# Antibody Fv design against proton-translocating NAD(P)(+) transhydrogenase

The target is proton-translocating NAD(P)(+) transhydrogenase from a Gammaproteobacteria bacterium, possibly a single domain of it.

Target sequence: MQIFFPKEETNEIRATILPEVAKKFIDLGIEVSVETGLGDKVFVSDDLYAQAGAKICNDSNEALSGADIVCKINKPSSNQVALLKKNAIFVSFLDPFNEERTSF

Starting Fv, numbered sequentially along each chain: VH: EVQLVESGGGLVKPGGSLKLSCAASGFTFSNFKSSWVRQSPEKRLEWVAEVASYTGRKYYPDTLTGRFTISRDNAKNTLYLEMTSLRSEDTAMYYCASERSRDYYWGQGTLVTVSA VL: DIVMTQSPSSLAVSVGEKVTMSCRSSQSLYYDELGILLLAWFQQKPGQSPKMLIYWASNRASGVPDRFTGSGSGTDFTLTISSVQAEDLAVYYCKQDLLPYTFGGGTKLEIK

Predicted structure:
Amino acid sequence: MQIFFPKEETNEIRATILPEVAKKFIDLGIEVSVETGLGDKVFVSDDLYAQAGAKICNDSNEALSGADIVCKINKPSSNQVALLKKNAIFVSFLDPFNEERTSF
Amino acid sequence: EVQLVESGGGLVKPGGSLKLSCAASGFTFSNFKSSWVRQSPEKRLEWVAEVASYTGRKYYPDTLTGRFTISRDNAKNTLYLEMTSLRSEDTAMYYCASERSRDYYWGQGTLVTVSA
Amino acid sequence: DIVMTQSPSSLAVSVGEKVTMSCRSSQSLYYDELGILLLAWFQQKPGQSPKMLIYWASNRASGVPDRFTGSGSGTDFTLTISSVQAEDLAVYYCKQDLLPYTFGGGTKLEIK
């Protein structure tokens, strides 16, 4: 199972996932990929995600098309939605007390 | 056509060693996580080892740690299982499997018999 | 390790009948952070290797006929075959998808 964490919009200052949580998924046998620069606004380097065992993705379109689950804080763009494969799950944390899941 | 072909099984005495191979074709092997799963004569399935697609990180059940080693050669599209200190309870059909997302491929298996 | 228990161990039915088989886990397979059930079903026909039928408790794998339906929640899961065909003769295994992975003991389906 592959989970992809795309980089948020430039006005978003939070990161969807930190390396410690990424490692938790990876230790359970879940493959995690993060878009390069995901942690920039929270001062977490790509190297820290890689040390946790995550794949650093430079091509967001390729990663979106290959993912089973995509996790973002903000809603996906129409271009992002168009790239999702059949039955992919999109998880949104736009409101931290209310999460939304969409199956495609 | 997708294929996973195991080889290297056979008859081995207790305490012996054996190295299994699994040749992959028809898919991008390096993008898949790959594993060994064994099936006992009683038809019970048991996961034996896994190697991650990207990091090459290796996972084993606690009961097999230190006796079995999984490895992968992406240039040769080949998965390996090195088994040492073999016991009669290791007698099984050994399957190679590769998984990416919803694609889950199995080989036809190679028989390992551990008997005096 | 998560213990997976399947029932019945075997059953026999006629072509066209409905079949239901059970898989129970010793702990919840619901992964809250992702909102998914980490359970798969595999079919092993005589003389063949296993083949995935169902992933995430209820999603059919590619090429799997609509007569196969997975359902359940938490610790209790069901595989249903709505109208059994002769080619469905197999042993059916459930598997939980968290390391270390564990399989159920299997349910053998026979055709009368």
């Amino acid at each position: 199972m592959q989970i992809f964490f795309p980089k948020e919009e430039t006005n978003e200052i939070r990161a969807t996932i930190l390396p410690e949580v990424a490692k938790k998924f990876i230790d359970l046998g879940i493959e995690v990929s993060v878009e390069t620069g995901l942690g920039d606004k929270v001062f977490v380097s790509d190297d820290l995600y890689a040390q946790a065992g995550a794949k650093i993705c430079n091509d967001s379109n390729e990663a979106l098309s290959g993912a089973d689950i995509v996790c973002k804080i903000n809603k996906p763009s129409s271009n992002q939605v168009a790239l999702l494969k059949k039955n992919a799950i999109f998880v949104s944390f736009l409101d931290p007390f209310n999460e939304e899941r969409t199956s495609f | 056509e997708v294929q996973l072909v195991e080889s290297g099984g056979g008859l081995v005495k207790p305490g012996g060693s054996l190295k299994l191979s699994c040749a992959a074709s028809g898919f991008t092997f390096s993008n898949f996580k790959s594993s060994w799963v064994r099936q006992s004569p009683e038809k019970r399935l048991e996961w034996v080892a896994e190697v991650a697609s990207y990091t090459g990180r290796k996972y084993y059940p606690d009961t097999l740690t230190g006796r079995f080693t999984i490895s992968r050669d992406n240039a040769k599209n080949t998965l390996y299982l090195e088994m040492t200190s073999l016991r009669s309870e290791d007698t099984a059909m050994y399957y190679c499997a590769s998984e990416r997302s919803r694609d889950y491929y199995w080989g036809q298996g190679t028989l390992v018999t551990v008997s005096a | 390790d998560i213990v997976m228990t399947q029932s019945p161990s075997s059953l026999a039915v006629s072509v066209g009948e409905k079949v239901t088989m059970s898989c129970r886990s010793s702990q919840s397979l619901y992964y809250d952070e992702l909102g998914i059930l980490l359970l798969a079903w595999f079919q092993q026909k005589p003389g063949q290797s296993p083949k995935m039928l169902i992933y995430w408790a209820s999603n059919r794998a590619s090429g799997v006929p609509d007569r196969f339906t997975g359902s359940g929640s938490g610790t209790d899961f069901t595989l249903t075959i709505s109208s059994v065909q002769a080619e469905d003769l197999a042993v059916y295994y459930c598997k939980q998808d968290l390391l270390p992975y564990t399989f159920g003991g299997g349910t053998k389906l026979e055709i009368k």

All structures and binding effects on this page are computed predictions, not measurements.

## CDR-H2 and the light-chain loops

Consider H:Arg57Lys, which is predicted to leave binding about where it is. (H: and L: mark the binder's heavy and light chains; unprefixed residues are the target's.) Lysine, like arginine, forms a salt bridge with Asp27 and sits close to the like-charged Lys23, so the charge pattern is preserved. The starting Fv remains the working design.

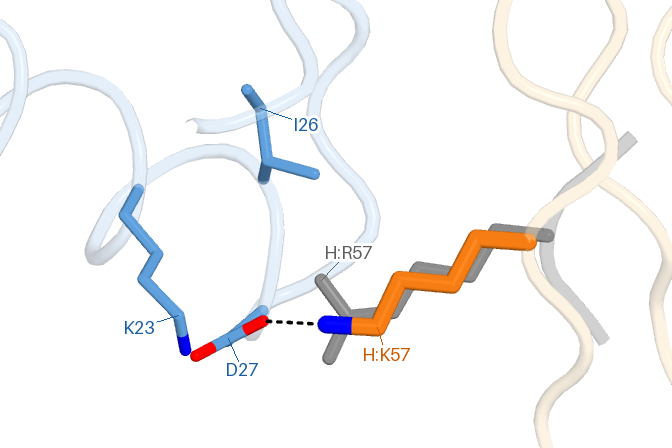
H:Arg57Lys beside target Lys23, Ile26 and Asp27, with the old side chain in gray, the new one in orange and target residues in blue. Throughout, dashed lines are the polar contacts of just the one model drawn; the discussion ignores those that don't recur across predictions.

L:Glu33Ser with L:Tyr101Ser: a far worse binder, by prediction. Beforehand, L:Glu33 rests against Phe25 and L:Tyr101 only grazes Gly29. The mutant cannot be placed reliably on the target, so there are no new contacts to interpret and the loss cannot be assigned to either change. Both are dropped.

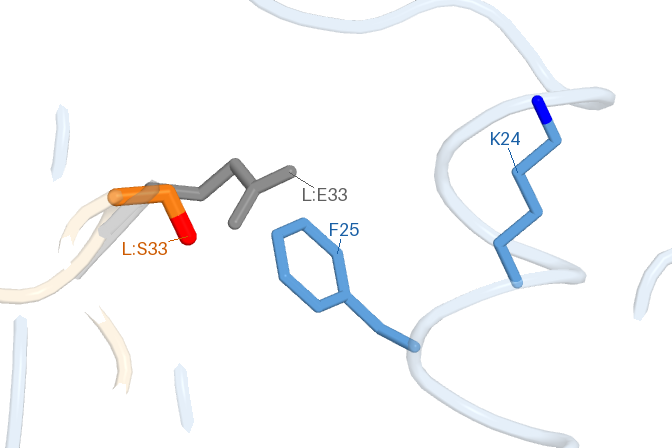
L:Glu33Ser near target Lys24 and Phe25.

The predicted outcome of H:Tyr54Phe is no real change in binding. Tyrosine lies against Ala54 and Lys55. Phenylalanine keeps Lys55, reaches Gln2, Glu31 and Val32, and hydrogen-bonds to Glu31 through its backbone. The broader contact brings no clear benefit here, and tyrosine stays.

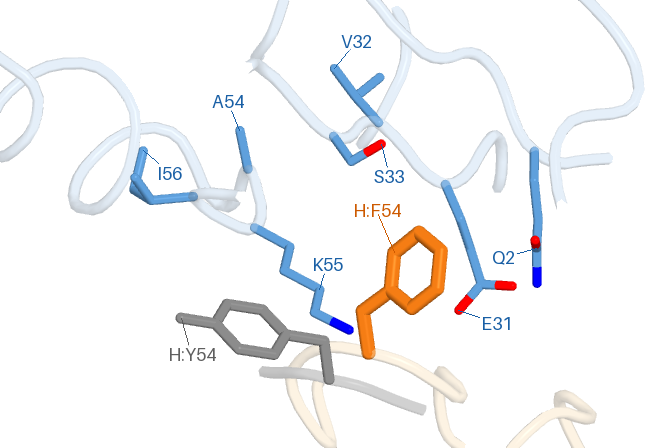
H:Tyr54Phe with target Gln2, Glu31, Val32, Ala54 and Lys55.

In comparison to the working design, the mutant carrying L:Glu33Leu shows about the same computed affinity. Leucine leans on Phe25 as glutamate does, which suggests that this contact needs the side chain's carbon atoms more than its charge. The change is not kept.

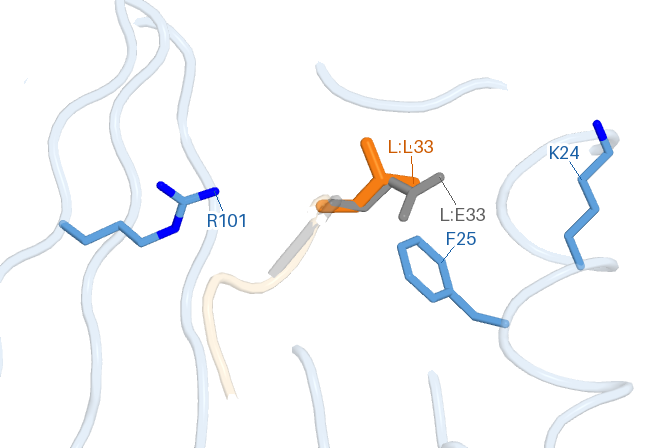
L:Glu33Leu with target Lys24, Phe25 and Arg101.

One would expect the mutant with H:Thr55Ser and H:Arg57Lys to bind more tightly than the working design. Serine keeps threonine's contact with Gly53. Lysine retains the Asp27 salt bridge and adds a hydrogen bond to the Ala52 backbone, while H:Tyr59 now touches and hydrogen-bonds to Asp27. Since lysine alone is neutral, the gain presumably comes from serine or from the pairing, perhaps because losing a methyl group lets the loop settle differently. Both changes enter the working design.

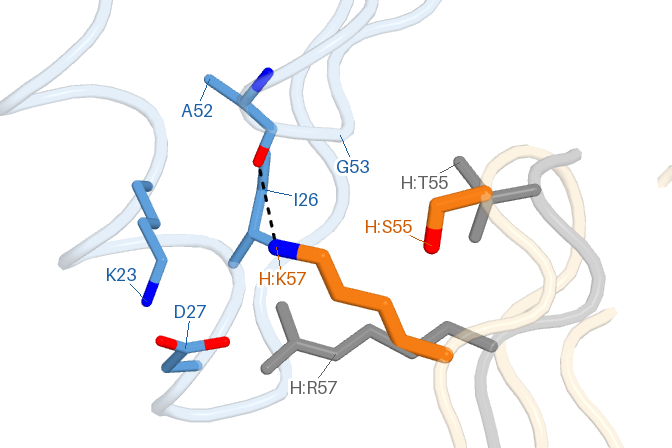
H:Thr55Ser and H:Arg57Lys with target Lys23, Asp27, Ala52 and Gly53.

Consider H:Tyr54Phe on this background, where modelled binding again stays about level. The ring gives up Ala54 and spreads across Gln2, Glu31, Val32, Ser33 and Lys55, with a backbone hydrogen bond to Glu31. Next door, H:Ser53 switches from its side chain to its backbone to bond with Glu31. Tyrosine is retained.

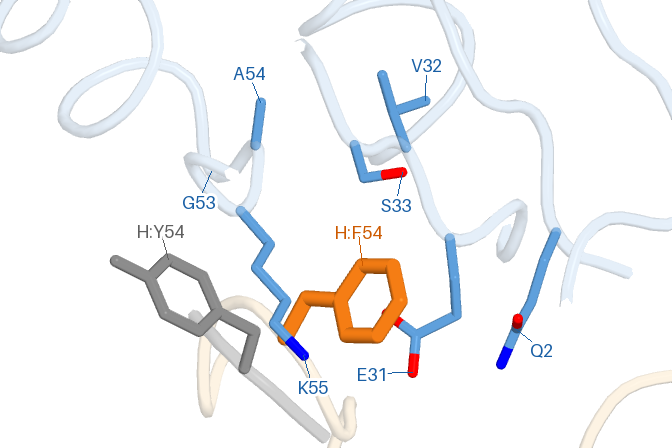
H:Tyr54Phe with target Gln2, Glu31, Val32, Ser33 and Lys55.

## Around target Met1, Glu31 and Asp68

H:Arg102Leu: a better binder, as modelled. Arginine forms a salt bridge with Asp68 and hydrogen-bonds to the backbone of Lys86 and Asn87, but it also sits near the positive Lys85. Leucine instead nestles against Met1 and Asp68. Elsewhere, the backbones of H:Asn31 and H:Ser53 gain hydrogen bonds to Gln2 and Glu31, respectively. Nonpolar contact with Met1 and relief from charge repulsion plausibly outweigh the lost polar bonds. Leucine joins the working design.

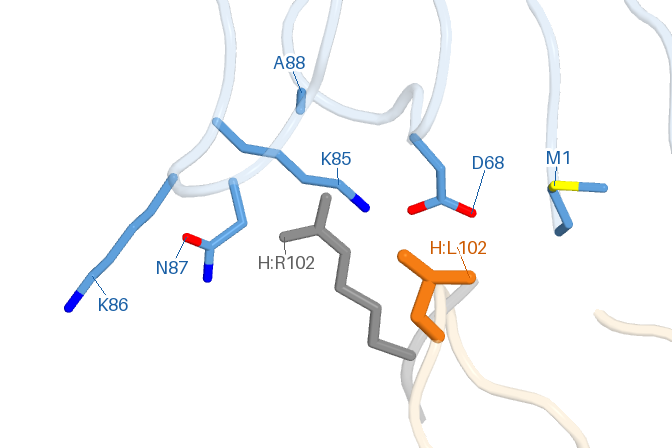
H:Arg102Leu with target Met1, Asp68, Lys85, Lys86 and Asn87.

The computed outcome of H:Tyr54Ser is a loss of binding. In the working design, tyrosine now hydrogen-bonds to Gln2 and lies against Glu31 and Lys55. Serine reaches only Lys55, and H:Tyr59 lets go of Asp27. A small side chain appears unable to cover this stretch of target strands, and the change is discarded.

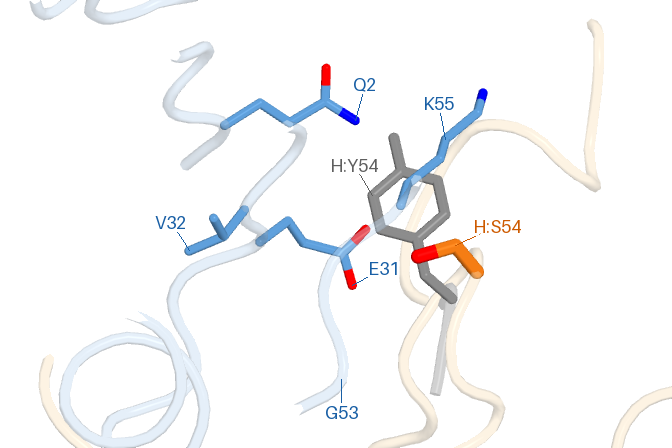
H:Tyr54Ser with target Gln2, Glu31 and Lys55.

In comparison to the working design, the mutant carrying H:Ser101Gly and H:Leu102Arg shows a large loss of predicted affinity. Glycine has no hydroxyl to maintain serine's hydrogen bond to Lys85. Arginine recovers the Asp68 salt bridge, but it leaves Met1 and brings positive charge back beside Lys85. The earlier single change suggests that arginine accounts for some of the loss; glycine's share is unknown. Neither is kept.

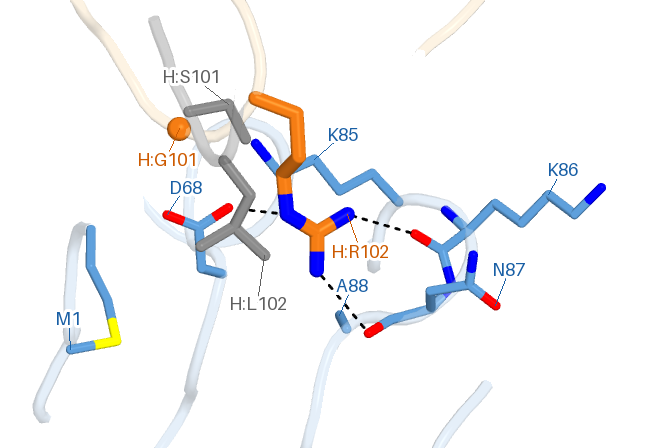
H:Ser101Gly and H:Leu102Arg with target Met1, Asp68, Lys85 and Asn87.

One would expect the L:Trp56Val mutant to bind much more weakly than the working design. The broad indole ring spans Met1, Ile69 and Ile89, whereas valine touches only Ile89. Both side chains are hydrophobic, so this patch seems to demand size as well. Tryptophan stays.

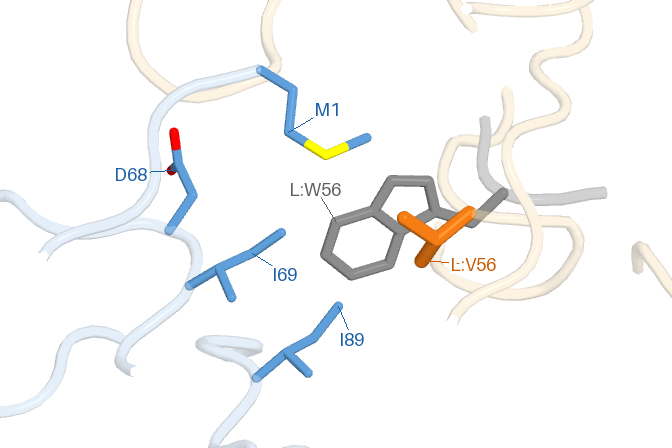
L:Trp56Val with target Met1, Ile69 and Ile89.

Consider H:Ser53Tyr, which is predicted to worsen binding. Serine hydrogen-bonds to Glu31 through both its side chain and its backbone, while tyrosine merely rests against it. H:Asn31 also loses its bond to Gln2, and H:Tyr54 its contact with Glu31. The bulky ring may be hard to accommodate here, and it is not carried forward.

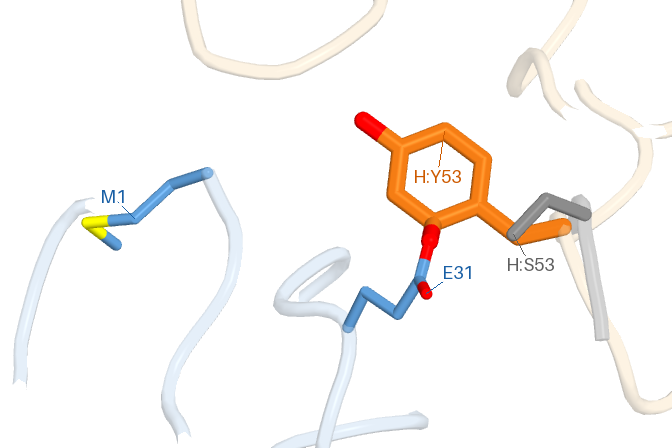
H:Ser53Tyr with target Met1 and Glu31.

H:Leu102Thr: a worse binder in the model. Leucine contacts Met1 and Asp68, but the shorter, more polar threonine only brushes Asp68. The backbone bonds from H:Asn31 and H:Ser53 that arrived with leucine disappear too. Removing the positive charge is apparently not the whole of leucine's advantage, and reaching Met1 probably matters. Leucine remains.

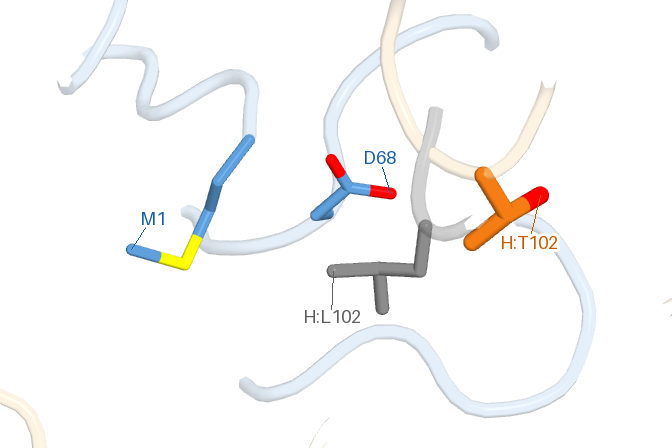
H:Leu102Thr with target Met1 and Asp68.

## The heavy-chain loops

The predicted outcome of H:Asn31Tyr with H:Tyr54Arg is a large loss of binding. The contacts do little to explain it. H:Tyr31 keeps the backbone bond to Gln2, and H:Arg54 preserves tyrosine's contacts with Gln2, Glu31 and Lys55 while adding a backbone bond to Glu31. Placing a positive charge near Lys55 could be costly, but neither change is tested alone. Both are dropped.

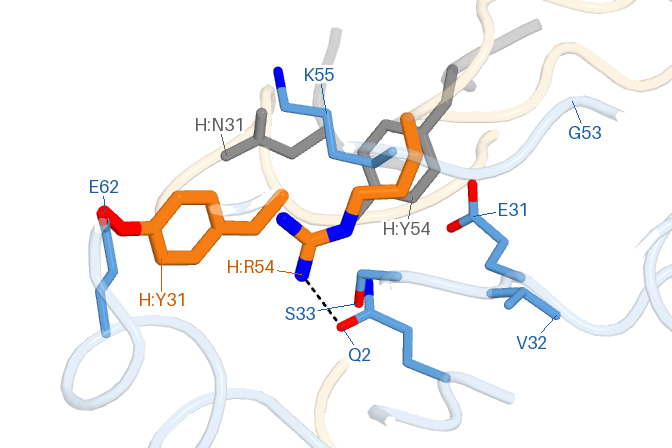
H:Asn31Tyr and H:Tyr54Arg with target Gln2, Glu31 and Lys55.

In comparison to the working design, the mutant carrying H:Ser53Val shows no real change in modelled affinity. Like tyrosine at this position, valine trades the Glu31 hydrogen bonds for simple contact, and H:Asn31 loses its bond to Gln2. Those bonds therefore look dispensable, which points to bulk as the likelier problem with tyrosine. Serine stays.

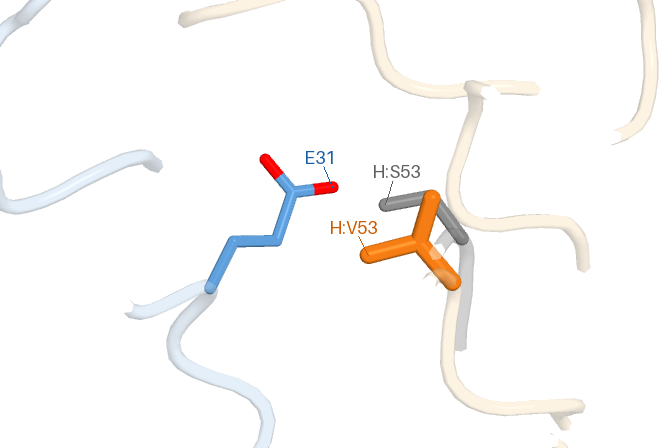
H:Ser53Val beside target Glu31.

One would expect the mutant with H:Ser101Gln and H:Leu102Ile to bind far more weakly than the working design. Glutamine loses serine's hydrogen bond to Lys85 and hardly meets Asp68. Isoleucine touches Asp68 but, unlike leucine, misses Met1. Either loss could matter, and their effects cannot be separated. Neither change is adopted.

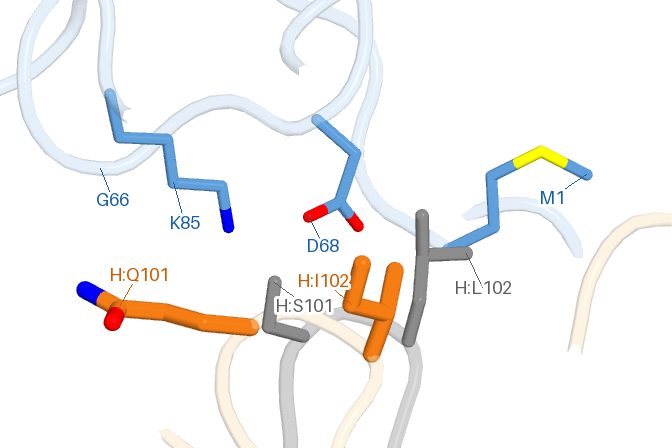
H:Ser101Gln and H:Leu102Ile with target Met1, Asp68 and Lys85.

Consider H:Phe32Tyr, which leaves computed binding much as it is. Phenylalanine only skims Gln2 and Glu31, and tyrosine makes no lasting contact with the target. The position appears peripheral, and the accompanying loss of the H:Asn31 bond to Gln2 has no evident cost. Phenylalanine is retained.

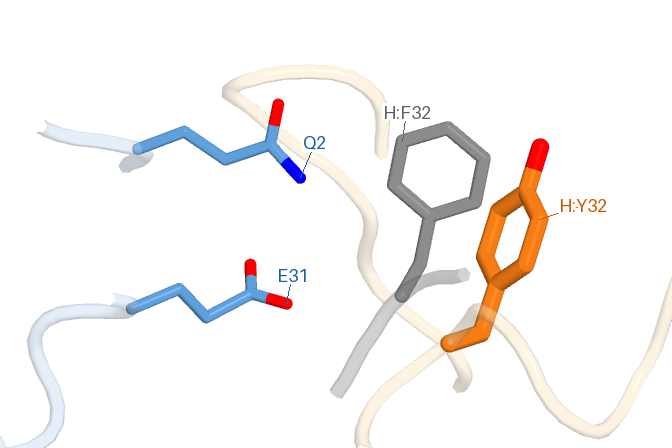
H:Phe32Tyr near target Gln2 and Glu31.

H:Tyr54Phe, now alongside H:Leu102: a better predicted binder. The ring loses its hydroxyl and the hydrogen bond to Gln2, but lies across Gln2, Glu31, Val32, Ser33 and Lys55, with a backbone bond to Glu31. H:Ser53 loses its side-chain bond to Glu31, and H:Tyr59 releases Asp27. Phenylalanine makes much the same contacts in the earlier neutral mutants, so these alone do not explain the gain, which may depend on leucine in CDR-H3. The change enters the working design.

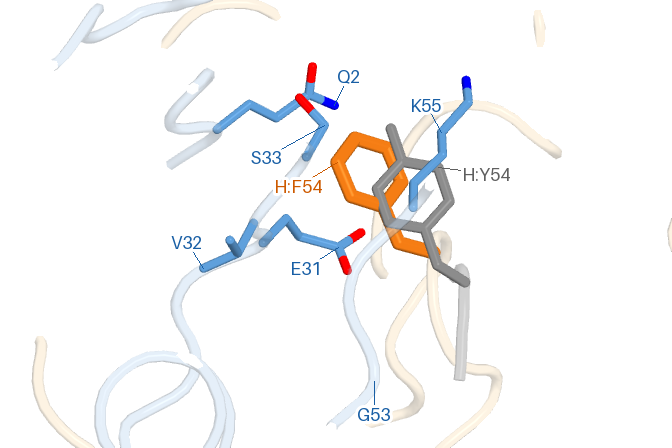
H:Tyr54Phe with target Gln2, Glu31, Val32, Ser33 and Lys55.

The modelled outcome of H:Phe54Arg with H:Leu102Ile is a large loss of binding. Arginine touches only Gly53 and Lys55, abandoning most of the surface that the ring covers, and H:Lys57 loses its bond to Ala52. Isoleucine does reach Met1 this time and bonds to Asp68 through its backbone. The contacts cast more suspicion on arginine, though the pairing leaves the cause open. Both changes are discarded.

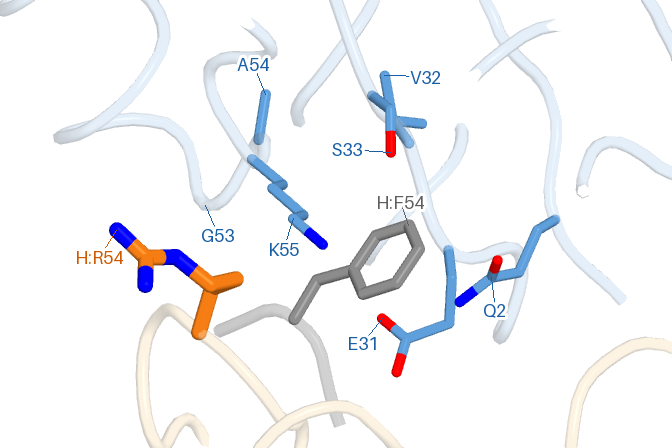
H:Phe54Arg with target Gln2, Glu31, Val32, Gly53 and Lys55.

## The whole interface

The best design carries H:Tyr54Phe, H:Thr55Ser, H:Arg57Lys and H:Arg102Leu. It is predicted to bind far better than the starting Fv, and its interface is modelled with confidence.

Final sequence: VH: EVQLVESGGGLVKPGGSLKLSCAASGFTFSNFKSSWVRQSPEKRLEWVAEVASFSGKKYYPDTLTGRFTISRDNAKNTLYLEMTSLRSEDTAMYYCASERSLDYYWGQGTLVTVSA VL: DIVMTQSPSSLAVSVGEKVTMSCRSSQSLYYDELGILLLAWFQQKPGQSPKMLIYWASNRASGVPDRFTGSGSGTDFTLTISSVQAEDLAVYYCKQDLLPYTFGGGTKLEIK

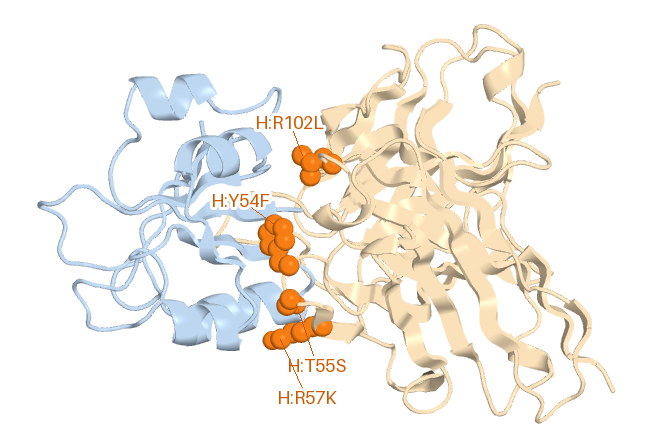
The final complex, with the target in pale blue, the binder in pale orange and side chains that differ from the start as orange spheres.

The predictions favor hydrophobic cover around target Met1. L:Trp56 supplies a large ring that also spans Ile69 and Ile89, and H:Leu102 does better than either charged arginine or short threonine. Beside it, H:Ser101 hydrogen-bonds to Lys85 and is worth keeping, although its replacements appear only in double mutants.

Along target Glu31 to Ser33 and Lys55, the predictions favor an aromatic ring at H:54, with phenylalanine ahead of tyrosine only once H:Leu102 is present. H:53 suits a compact residue such as serine or valine. H:Ser55 and H:Lys57 are favored as a pair, next to Gly53 and Ala52. The light chain completes the interface with untested contacts: L:Tyr31 covers Phe25, Leu28 and Ile30, while L:Leu98 and L:Leu99 meet Leu28.

The predictions argue against shrinking L:56 or H:54, putting a bulky ring at H:53, and placing arginine at H:102 near Lys85, even though it gains a salt bridge. Arginine at H:54, isoleucine at H:102 and the serines at L:33 and L:101 also call for caution, since each occurs only in double mutants predicted to bind far more weakly.